# Side-chain replacements in a minibinder against phosphonopyruvate decarboxylase

The surface covered by the binder was largely helical. It comprised one target helix with its flanking loops, the end of a second helix, and a helical stretch near the C-terminus. The target was phosphonopyruvate decarboxylase from Alphaproteobacteria, possibly a single domain of it.

Target sequence: MIIDRDAALSALIPHVAERDIVVAVYQSCFDWLQLNPRDLNYVAVGAMGQASSHGLGLALANPDRRVIILDGDGSLLMNLGALVTIANAGVTNLYHFLAANRVYEVNGAHPLPGADRVDFVGFARSAGYAGSQSFGELDLFTEALPYILAAPGPQFVSMEVRPGQSYPRDYDYIHSAQARQTFRAALNRG

Starting minibinder, 86 residues: GVDFSEVDVDELSDEEVEELGLIAENMQFGPQFKDEEEPIDLFSVKQKKNLLKPLVGNPEILKELSNDEELFEEFEEKVEEVLKKR

Here is the predicted structure of the unmutated complex.
């Protein structure tokens, strides 16, 4: 009942269109940058808890593009109120994926307290997301993806994951002006 | 305060959209890096218009997403200037 995070992200790749914007933070960001490098990856998210807020701004400014957020459970826990703001903003092009990392809590990693017990799906549903679902099996997740991404947003998807493979962590790049400039250039081409 | 419902984003000049949109963009995205010397400017005029329309219709979204009181005051002041010209 646990998916390797990189396997879940790999399953997502065929469904990410050329003009889609992907917001990726923390552990998912480093995996995603290796698995699906592309200029419309938005990774210049400074503080934890800001992925959903930045994703909302991108969705509001770009209503003709889908915005896919690859969020972390610790990050989202620090800004749960953003779920209410997103649900009430009137966006239909926002798709909010959460990497719910259960194995690190069990193995004594240093997560935020309670992150593994929070019902994020319940929070997103109660906040008013158009859809809210959880997946712990890769085949079911993969099968559902085209239907979720075709439905009007905001859609919330919790992926029950463990880290999978280890990927390089380029902290300098994700905090760089170059990452933001690359993204800006890609937005202006379309 | 300022009555944001009085703003018609479609009637703003490109210069007004650039100015208001830049403030709103920086409230939303803020400086993320210590070595940045200029404000964030990701969006075209069209994208700034798209951002501004829901925000002036429901400014609580902007206020709840940003804790930067100085930028919010700057946004209010600029809206007042635009409305006085009308």
């Amino acid at each position: 009942m646990i998916i390797d995070r990189d396997a879940a992200l790999s399953a997502l790749i065929p469904h990410v269109a050329e003009r889609d914007i992907v917001v990726a933070v923390y552990q998912s960001c480093f995996d995603w940058l290796q698995l699906n490098p592309r200029d419309l990856n938005y990774v210049a998210v400074g503080a934890m808890g800001q992925a959903s807020s930045h994703g909302l701004g991108l969705a509001l400014a770009n209503p003709d593009r889908r915005v896919i957020i690859l969020d972390g459970d610790g990050s989202l826990l620090m800004n749960l109120g953003a779920l209410v703001t997103i649900a009430n903003a009137g966006v239909t092009n926002l798709y909010h994926f959460l990497a719910a990392n259960r194995v690190y809590e069990v193995n004594g990693a240093h997560p935020l307290p309670g992150a593994d017990r929070v019902d994020f799906v319940g929070f997103a549903r109660s906040a008013g997301y158009a859809g809210s679902q959880s997946f712990g099996e890769l085949d079911l997740f993969t099968e559902a993806l085209p239907y979720i991404l075709a439905a009007p947003g905001p859609q919330f998807v919790s992926m029950e994951v463990r880290p999978g493979q280890s990927y390089p962590r380029d902290y300098d790049y994700i905090h760089s002006a170059q990452a933001r400039q690359t993204f800006r250039a890609a937005l202006n081409r379309g | 305060g300022v009555d944001f419902s009085e703003v018609d984003v479609d009637e703003l000049s490109d210069e007004e959209v650039e100015e208001l949109g830049l403030i709103a963009e920086n409230m939303q995205f803020g400086p993320q890096f210590k070595d940045e010397e200029e404000p964030i400017d990701l969006f075209s005029v069209k994208q700034k218009k798209n951002l501004l329309k829901p925000l002036v219709g429901n400014p609580e979204i902007l206020k709840e997403l940003s804790n930067d009181e100085e930028l919010f005051e700057e946004f209010e002041e600029k809206v007042e200037e635009v409305l006085k010209k009308r």

All structures and effects on binding were computed rather than measured, and may be mistaken. Each variant was made from, and compared with, the best design up to that point, called the parent. Replacements always refer to the binder.

## 1. F33Y/F43Q

Both phenylalanines lay in a binder loop, F33 against target A44 and R180, and F43 against target L58, A61 and L187. The variant was predicted to bind far worse, and the starting design remained the parent. It could not be placed reliably on the target, so its contacts were unknown. Putting a polar amide on a hydrophobic patch was a plausible cause, although the effect of F43Q could not be separated from that of F33Y.

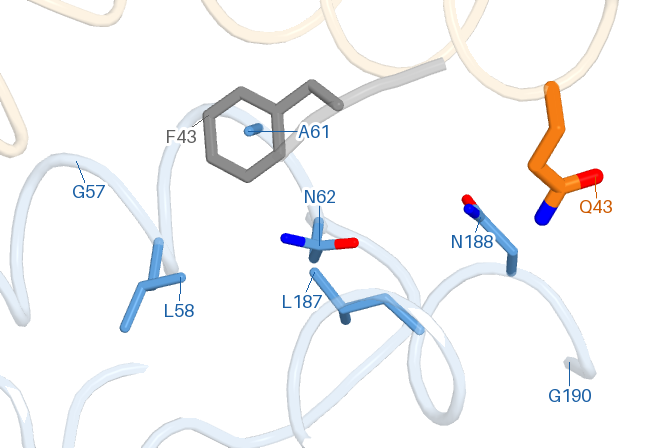
F43Q near target L58, A61 and L187, with the variant laid onto the parent's pose, the old side chain in gray, the new one in orange and target residues in blue. Dashes in these pictures mark polar contacts in a single prediction; the discussion ignores those that don't recur across predictions.

## 2. L42M/E64K

Binder loop residue L42 only grazed target Y42, R180, R184, L187 and N188, while E64 in binder helix 3 hydrogen-bonded to target T85. The variant was superior by the score and became the parent. The methionine packed against target F183 and R184, the lysine hardly reached T85, and binder Q32 gained contact with target A44. A flexible, unbranched side chain may have settled against the C-terminal helix more readily than leucine, but neither replacement was tested alone.

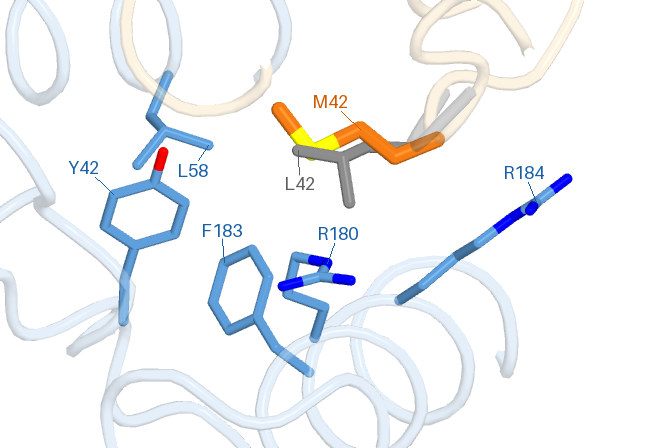
L42M beside target Y42, R180, F183 and R184.

## 3. P54G/I61V

P54 in binder helix 2 rested on target L60, and I61 in helix 3 on target A89. Predicted binding was better, and both replacements were carried forward. The glycine kept little contact with target L60, whereas the valine touched both T85 and A89. Removing a helical proline or shortening the branched side chain may have let the binder sit more comfortably on this surface.

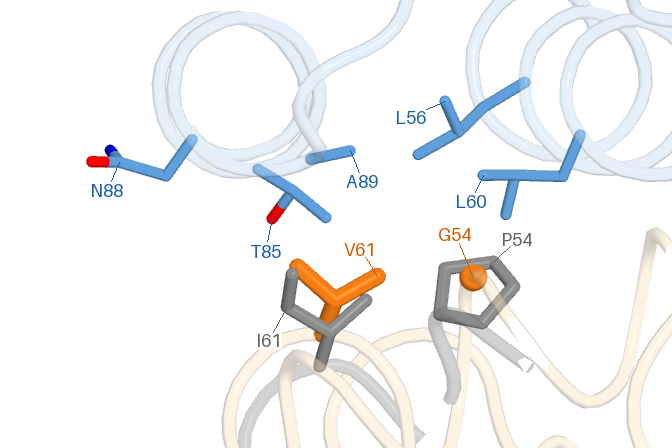
P54G and I61V with target L56, L60, T85 and A89.

## 4. Q32E/Q47R

In the parent, loop residue Q32 lay against target H54, and Q47 in helix 2 hydrogen-bonded to target N62. This pair proved inferior by the score and was discarded. The glutamate bonded to the backbone of target G46 and A47 and packed against G46 and Q50. The arginine bonded to target N62, N188 and the L187 backbone, but came close to target R65. Repulsion between these arginines, or the lost contact between binder F33 and target H175, may have outweighed the added hydrogen bonds.

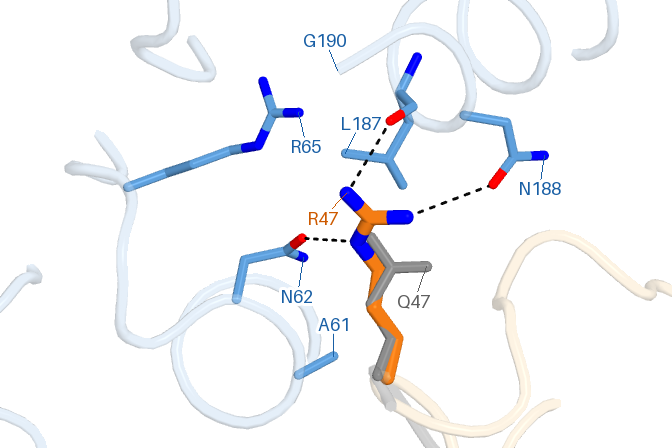
Q47R among target N62, R65, L187 and N188.

## 5. F33W/V61D

Binder F33 touched target A44, G46, H175 and R180, and binder V61 touched target T85 and A89. The variant was about level with the parent by the score and was not adopted. Of those target partners, the tryptophan retained G46 and H175 and the aspartate retained T85. Binder L51 lost target A61, while binder Q28 gained a hydrogen bond to target S53, which perhaps offset the reduced packing.

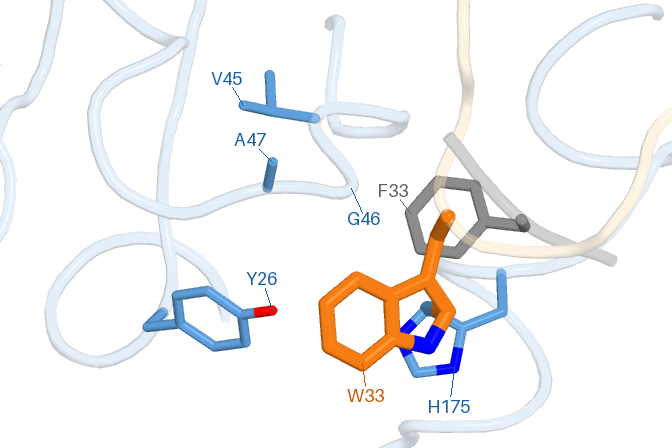
F33W near target G46 and H175, with the parent laid onto the variant's pose.

## 6. M42Y/L65T

Binder M42 lay against target R184, and L65 in helix 3 against target L56 and T85. Binding was predicted to be worse, so the parent stood. The new tyrosine shifted to target Y42 and R180, and the threonine scarcely reached the leucine's former partners. A rigid ring may have fitted poorly where methionine had been, and the short, polar threonine probably left hydrophobic surface uncovered.

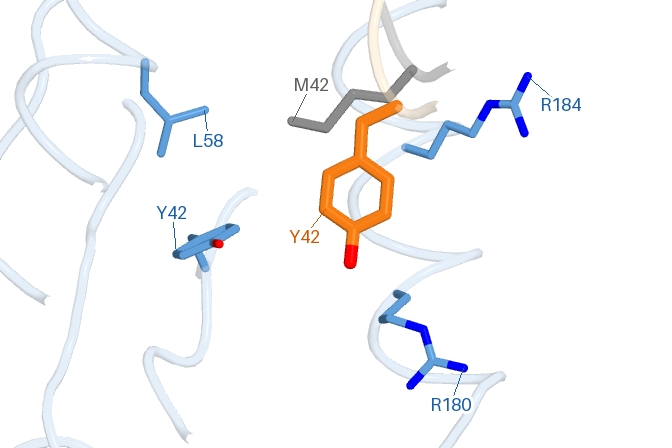
Binder M42Y with the target's Y42, L58, R180 and R184.

## 7. Q28L/K64S

Q28 in binder helix 1 packed against target G57, while binder K64 made only glancing contact with target T85. The resulting design was predicted to bind better and took over as the parent. The leucine's backbone hydrogen-bonded to target H54 and the serine packed against target T85, although binder F33 lost target A44. A small residue may have suited the space beside T85 better than lysine. The contacts did not reveal what the leucine side chain contributed.

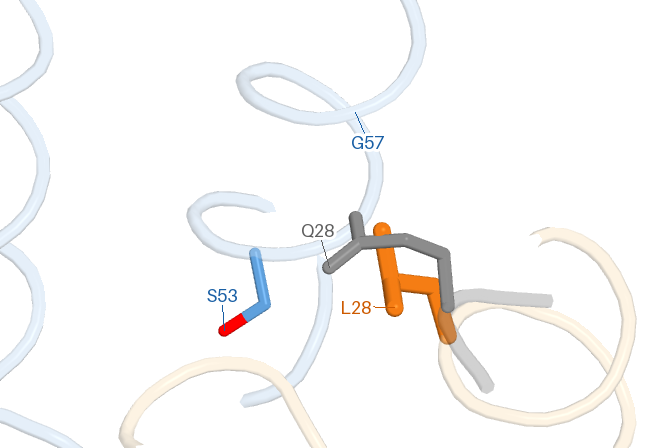
Q28L next to target S53 and G57.

## 8. F29S/N58M

The ring of F29, in binder helix 1, contacted target Y42, H54, G57 and L58, and binder loop residue N58 hydrogen-bonded to the backbone of target N88. By the score the variant was far inferior, and it was dropped. The serine offered only a backbone hydrogen bond to target H54, and the methionine lay on target A89. Binder L55 gained target L60, but binder V61 and S64 lost their packing against target A89 and T85, respectively. Removing a well-surrounded ring was a likely cost, possibly compounded by the lost asparagine bond.

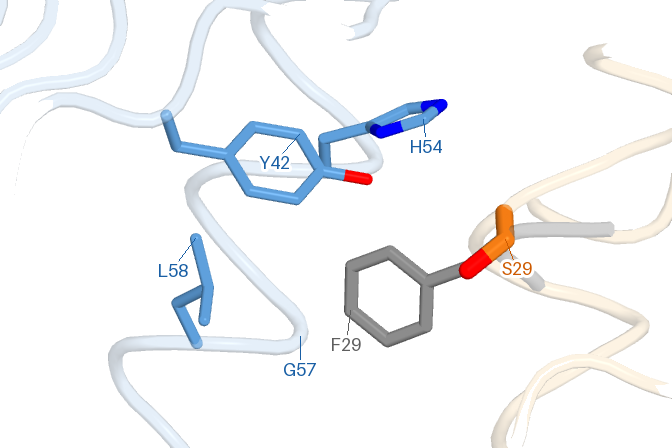
F29S with target Y42, H54, G57 and L58.

## 9. N50F/L65F

N50 in binder helix 2 bonded to the backbone of target A61 and packed against A61 and P63, while binder L65 touched target S53, L56 and T85. The variant was predicted to bind worse and was not kept. Binder F50 preserved the packing without the hydrogen bond, and F65 found no stable contact. Binder N58 gained contacts with target A89, whereas Q47 stopped packing against target N62. Extra hydrophobic bulk apparently did not make up for a lost polar bond and a poorer fit.

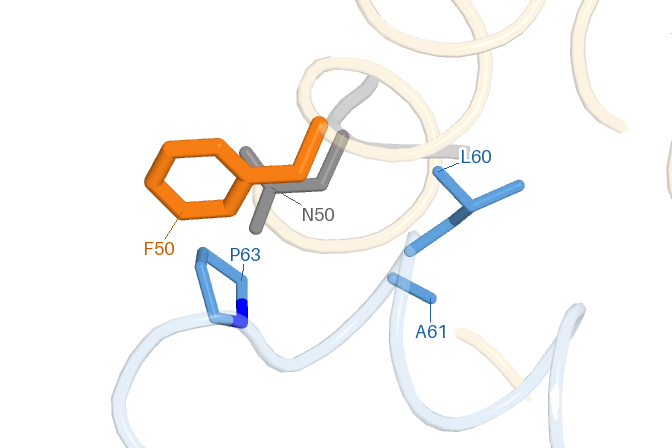
N50F beside target L60, A61 and P63.

## 10. F43W/N58I

Binder F43 bridged target L58, A61 and L187, and binder N58 bonded to the target N88 backbone. Predicted binding was far worse, leaving the parent unchanged. The tryptophan held target L58 and A61 but not L187, suggesting that the larger ring could not span the two helices in the same way. The isoleucine lay on target A89, and binder Q47, V61 and S64 each lost a packing contact. The last two losses had also accompanied N58M, so the asparagine may have helped to position helix 3.

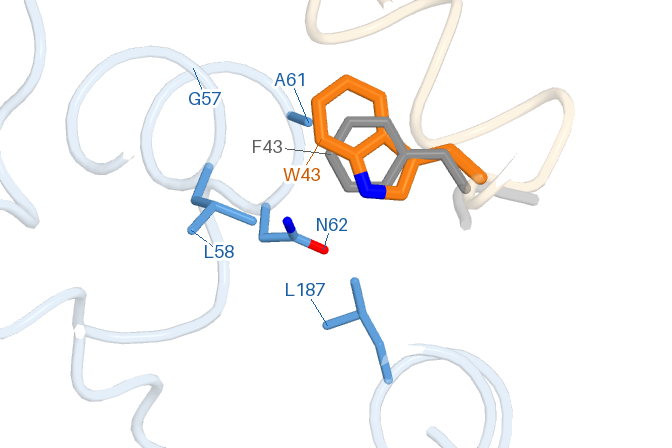
F43W with target L58, A61, N62 and L187.

## 11. M42A/L65Y

Binder M42 rested on target F183 and R184, and binder L65 on target S53, L56 and T85. The variant was inferior by the score and was set aside. The alanine kept target R184 and bonded through its backbone to N188, while the tyrosine touched only target S53. Among other shifts, binder D35 formed a salt bridge with target R180, and binder D41 lost its backbone bond to R184. Alanine was probably too short to reach target F183, and tyrosine may have been too large for the leucine site.

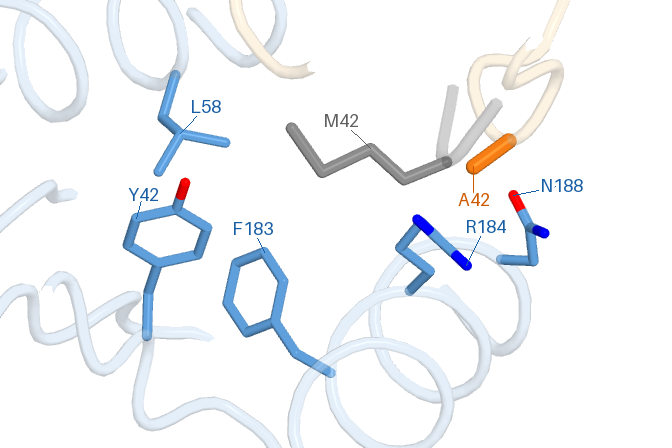
M42A near target F183, R184 and N188.

## 12. I40V/M42E

Binder loop residue I40 had no persistent target contact, whereas M42 touched target F183 and R184. The pair was predicted to bind far worse and was rejected. The valine brushed target R180, the glutamate retained only R184, and binder Q47 lost its packing against target N62. Despite the nearby arginines, no salt bridge appeared at position 42, suggesting that this site favored nonpolar packing over a complementary charge.

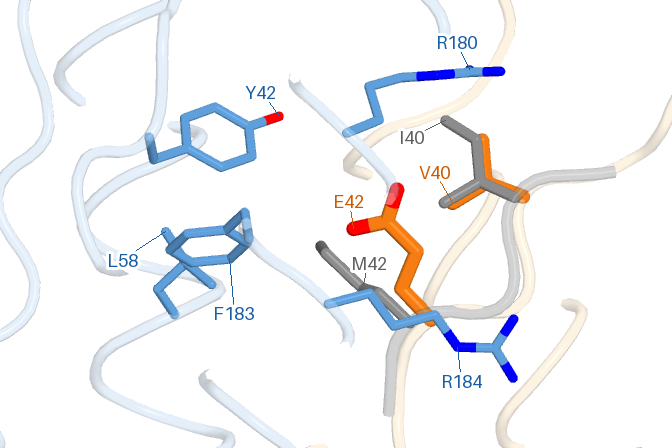
I40V and M42E with target R180, F183 and R184.

## 13. D41E/L51Q

The backbone of binder loop residue D41 bonded to target R184, and L51 in helix 2 covered target L60 and A61. The score placed this variant as inferior, and the parent was retained. Both sets of contacts survived, and the glutamine added a bond to the backbone of target G57. The contacts therefore did not explain the result, though burying a polar amide may have carried a cost.

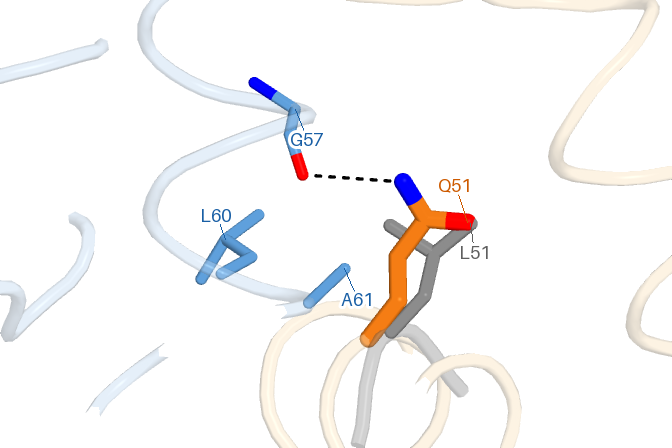
L51Q beside target G57, L60 and A61.

## 14. I40D/G54M

Binder I40 made no lasting contact, and binder G54 only skimmed target L60. The variant was far inferior by the score and went no further. The aspartate grazed target R184, the methionine packed against target L60 and G90, and binder V61 lost target T85. Bulk at position 54 may have displaced helix 3, consistent with the earlier gain from P54G/I61V. Alternatively, the new charge may have disturbed the binder's own loop.

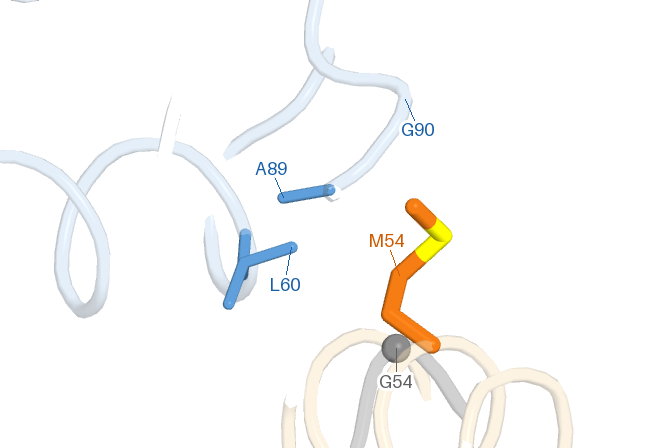
G54M near target L60, A89 and G90.

## 15. F29T/L65F

Binder F29 sat among target Y42, H54, G57 and L58, and binder L65 against target S53, L56 and T85. Far worse binding was predicted, and neither replacement was kept. The threonine made only a backbone bond to target H54, and the phenylalanine touched target S53 and L56. Binder L28 and S64 gained contacts, but F33 lost target R180. As with F29S, a small polar residue probably could not fill the space left by the ring.

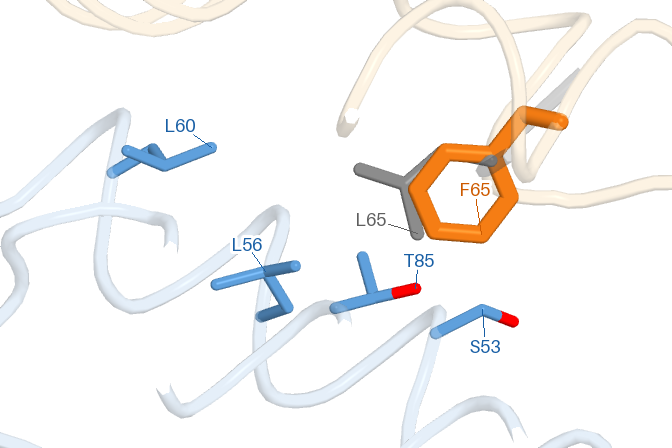
L65F with target S53, L56, L60 and T85.

## 16. F33Y/L51I

Binder F33 leaned on target R180, and binder L51 on target L60 and A61. The variant was inferior by the score, so the parent stayed. Both new residues kept the same partners. Elsewhere, some contacts were gained, but losses included binder M42 with target F183 and binder V61 with target T85. No clear cause emerged, although β-branched isoleucine generally suits a helix less well than leucine.

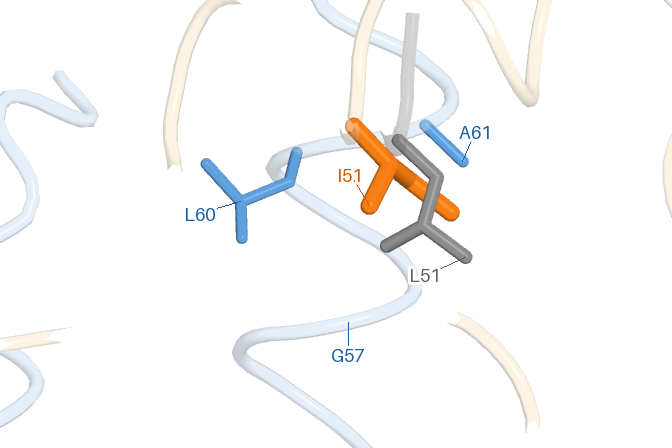
L51I against target G57, L60 and A61.

## The final design and what the target favored

The best design was variant 7, which differed from the start by Q28L/L42M/P54G/I61V/E64S. It was predicted to bind far better than the starting design, and its interface was modelled with confidence.

Final sequence: GVDFSEVDVDELSDEEVEELGLIAENMLFGPQFKDEEEPIDMFSVKQKKNLLKGLVGNPEVLKSLSNDEELFEEFEEKVEEVLKKR

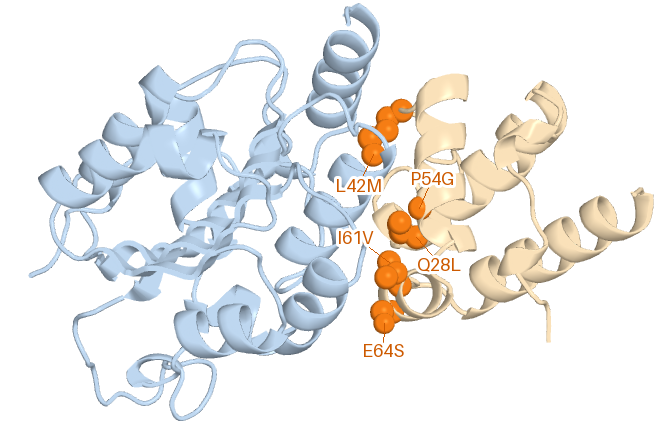
The final complex, with the target in pale blue, the binder in pale orange and side chains that differ from the start as orange spheres.

The predictions favored a hydrophobic core of closely matched shapes. Binder F29 lay among target Y42, H54, G57 and L58, and binder F43 joined target L58 and A61 to L187. Flexible methionine was preferred at binder position 42, against target F183 and R184. Leucine was preferred at position 51, over target L60 and A61, and at position 65, over target S53, L56 and T85.

Around this core, the favored design kept hydrogen bonds from binder Q47 to target N62, from binder N50 and N58 to the target backbone, and from the binder D41 backbone to target R184. It carried small residues at positions 54, 61 and 64, leucine at 28, and an aromatic ring at 33.

The predictions argued against small polar residues at binder position 29, glutamine or tryptophan at 43, and alanine, tyrosine or glutamate at 42. They also disfavored threonine or aromatic rings at 65, glutamine or isoleucine at 51, hydrophobic replacements of N50 and N58, bulk at 54, and a positive charge near target R65. Because every variant carried two replacements, each of these preferences remained an inference from paired changes.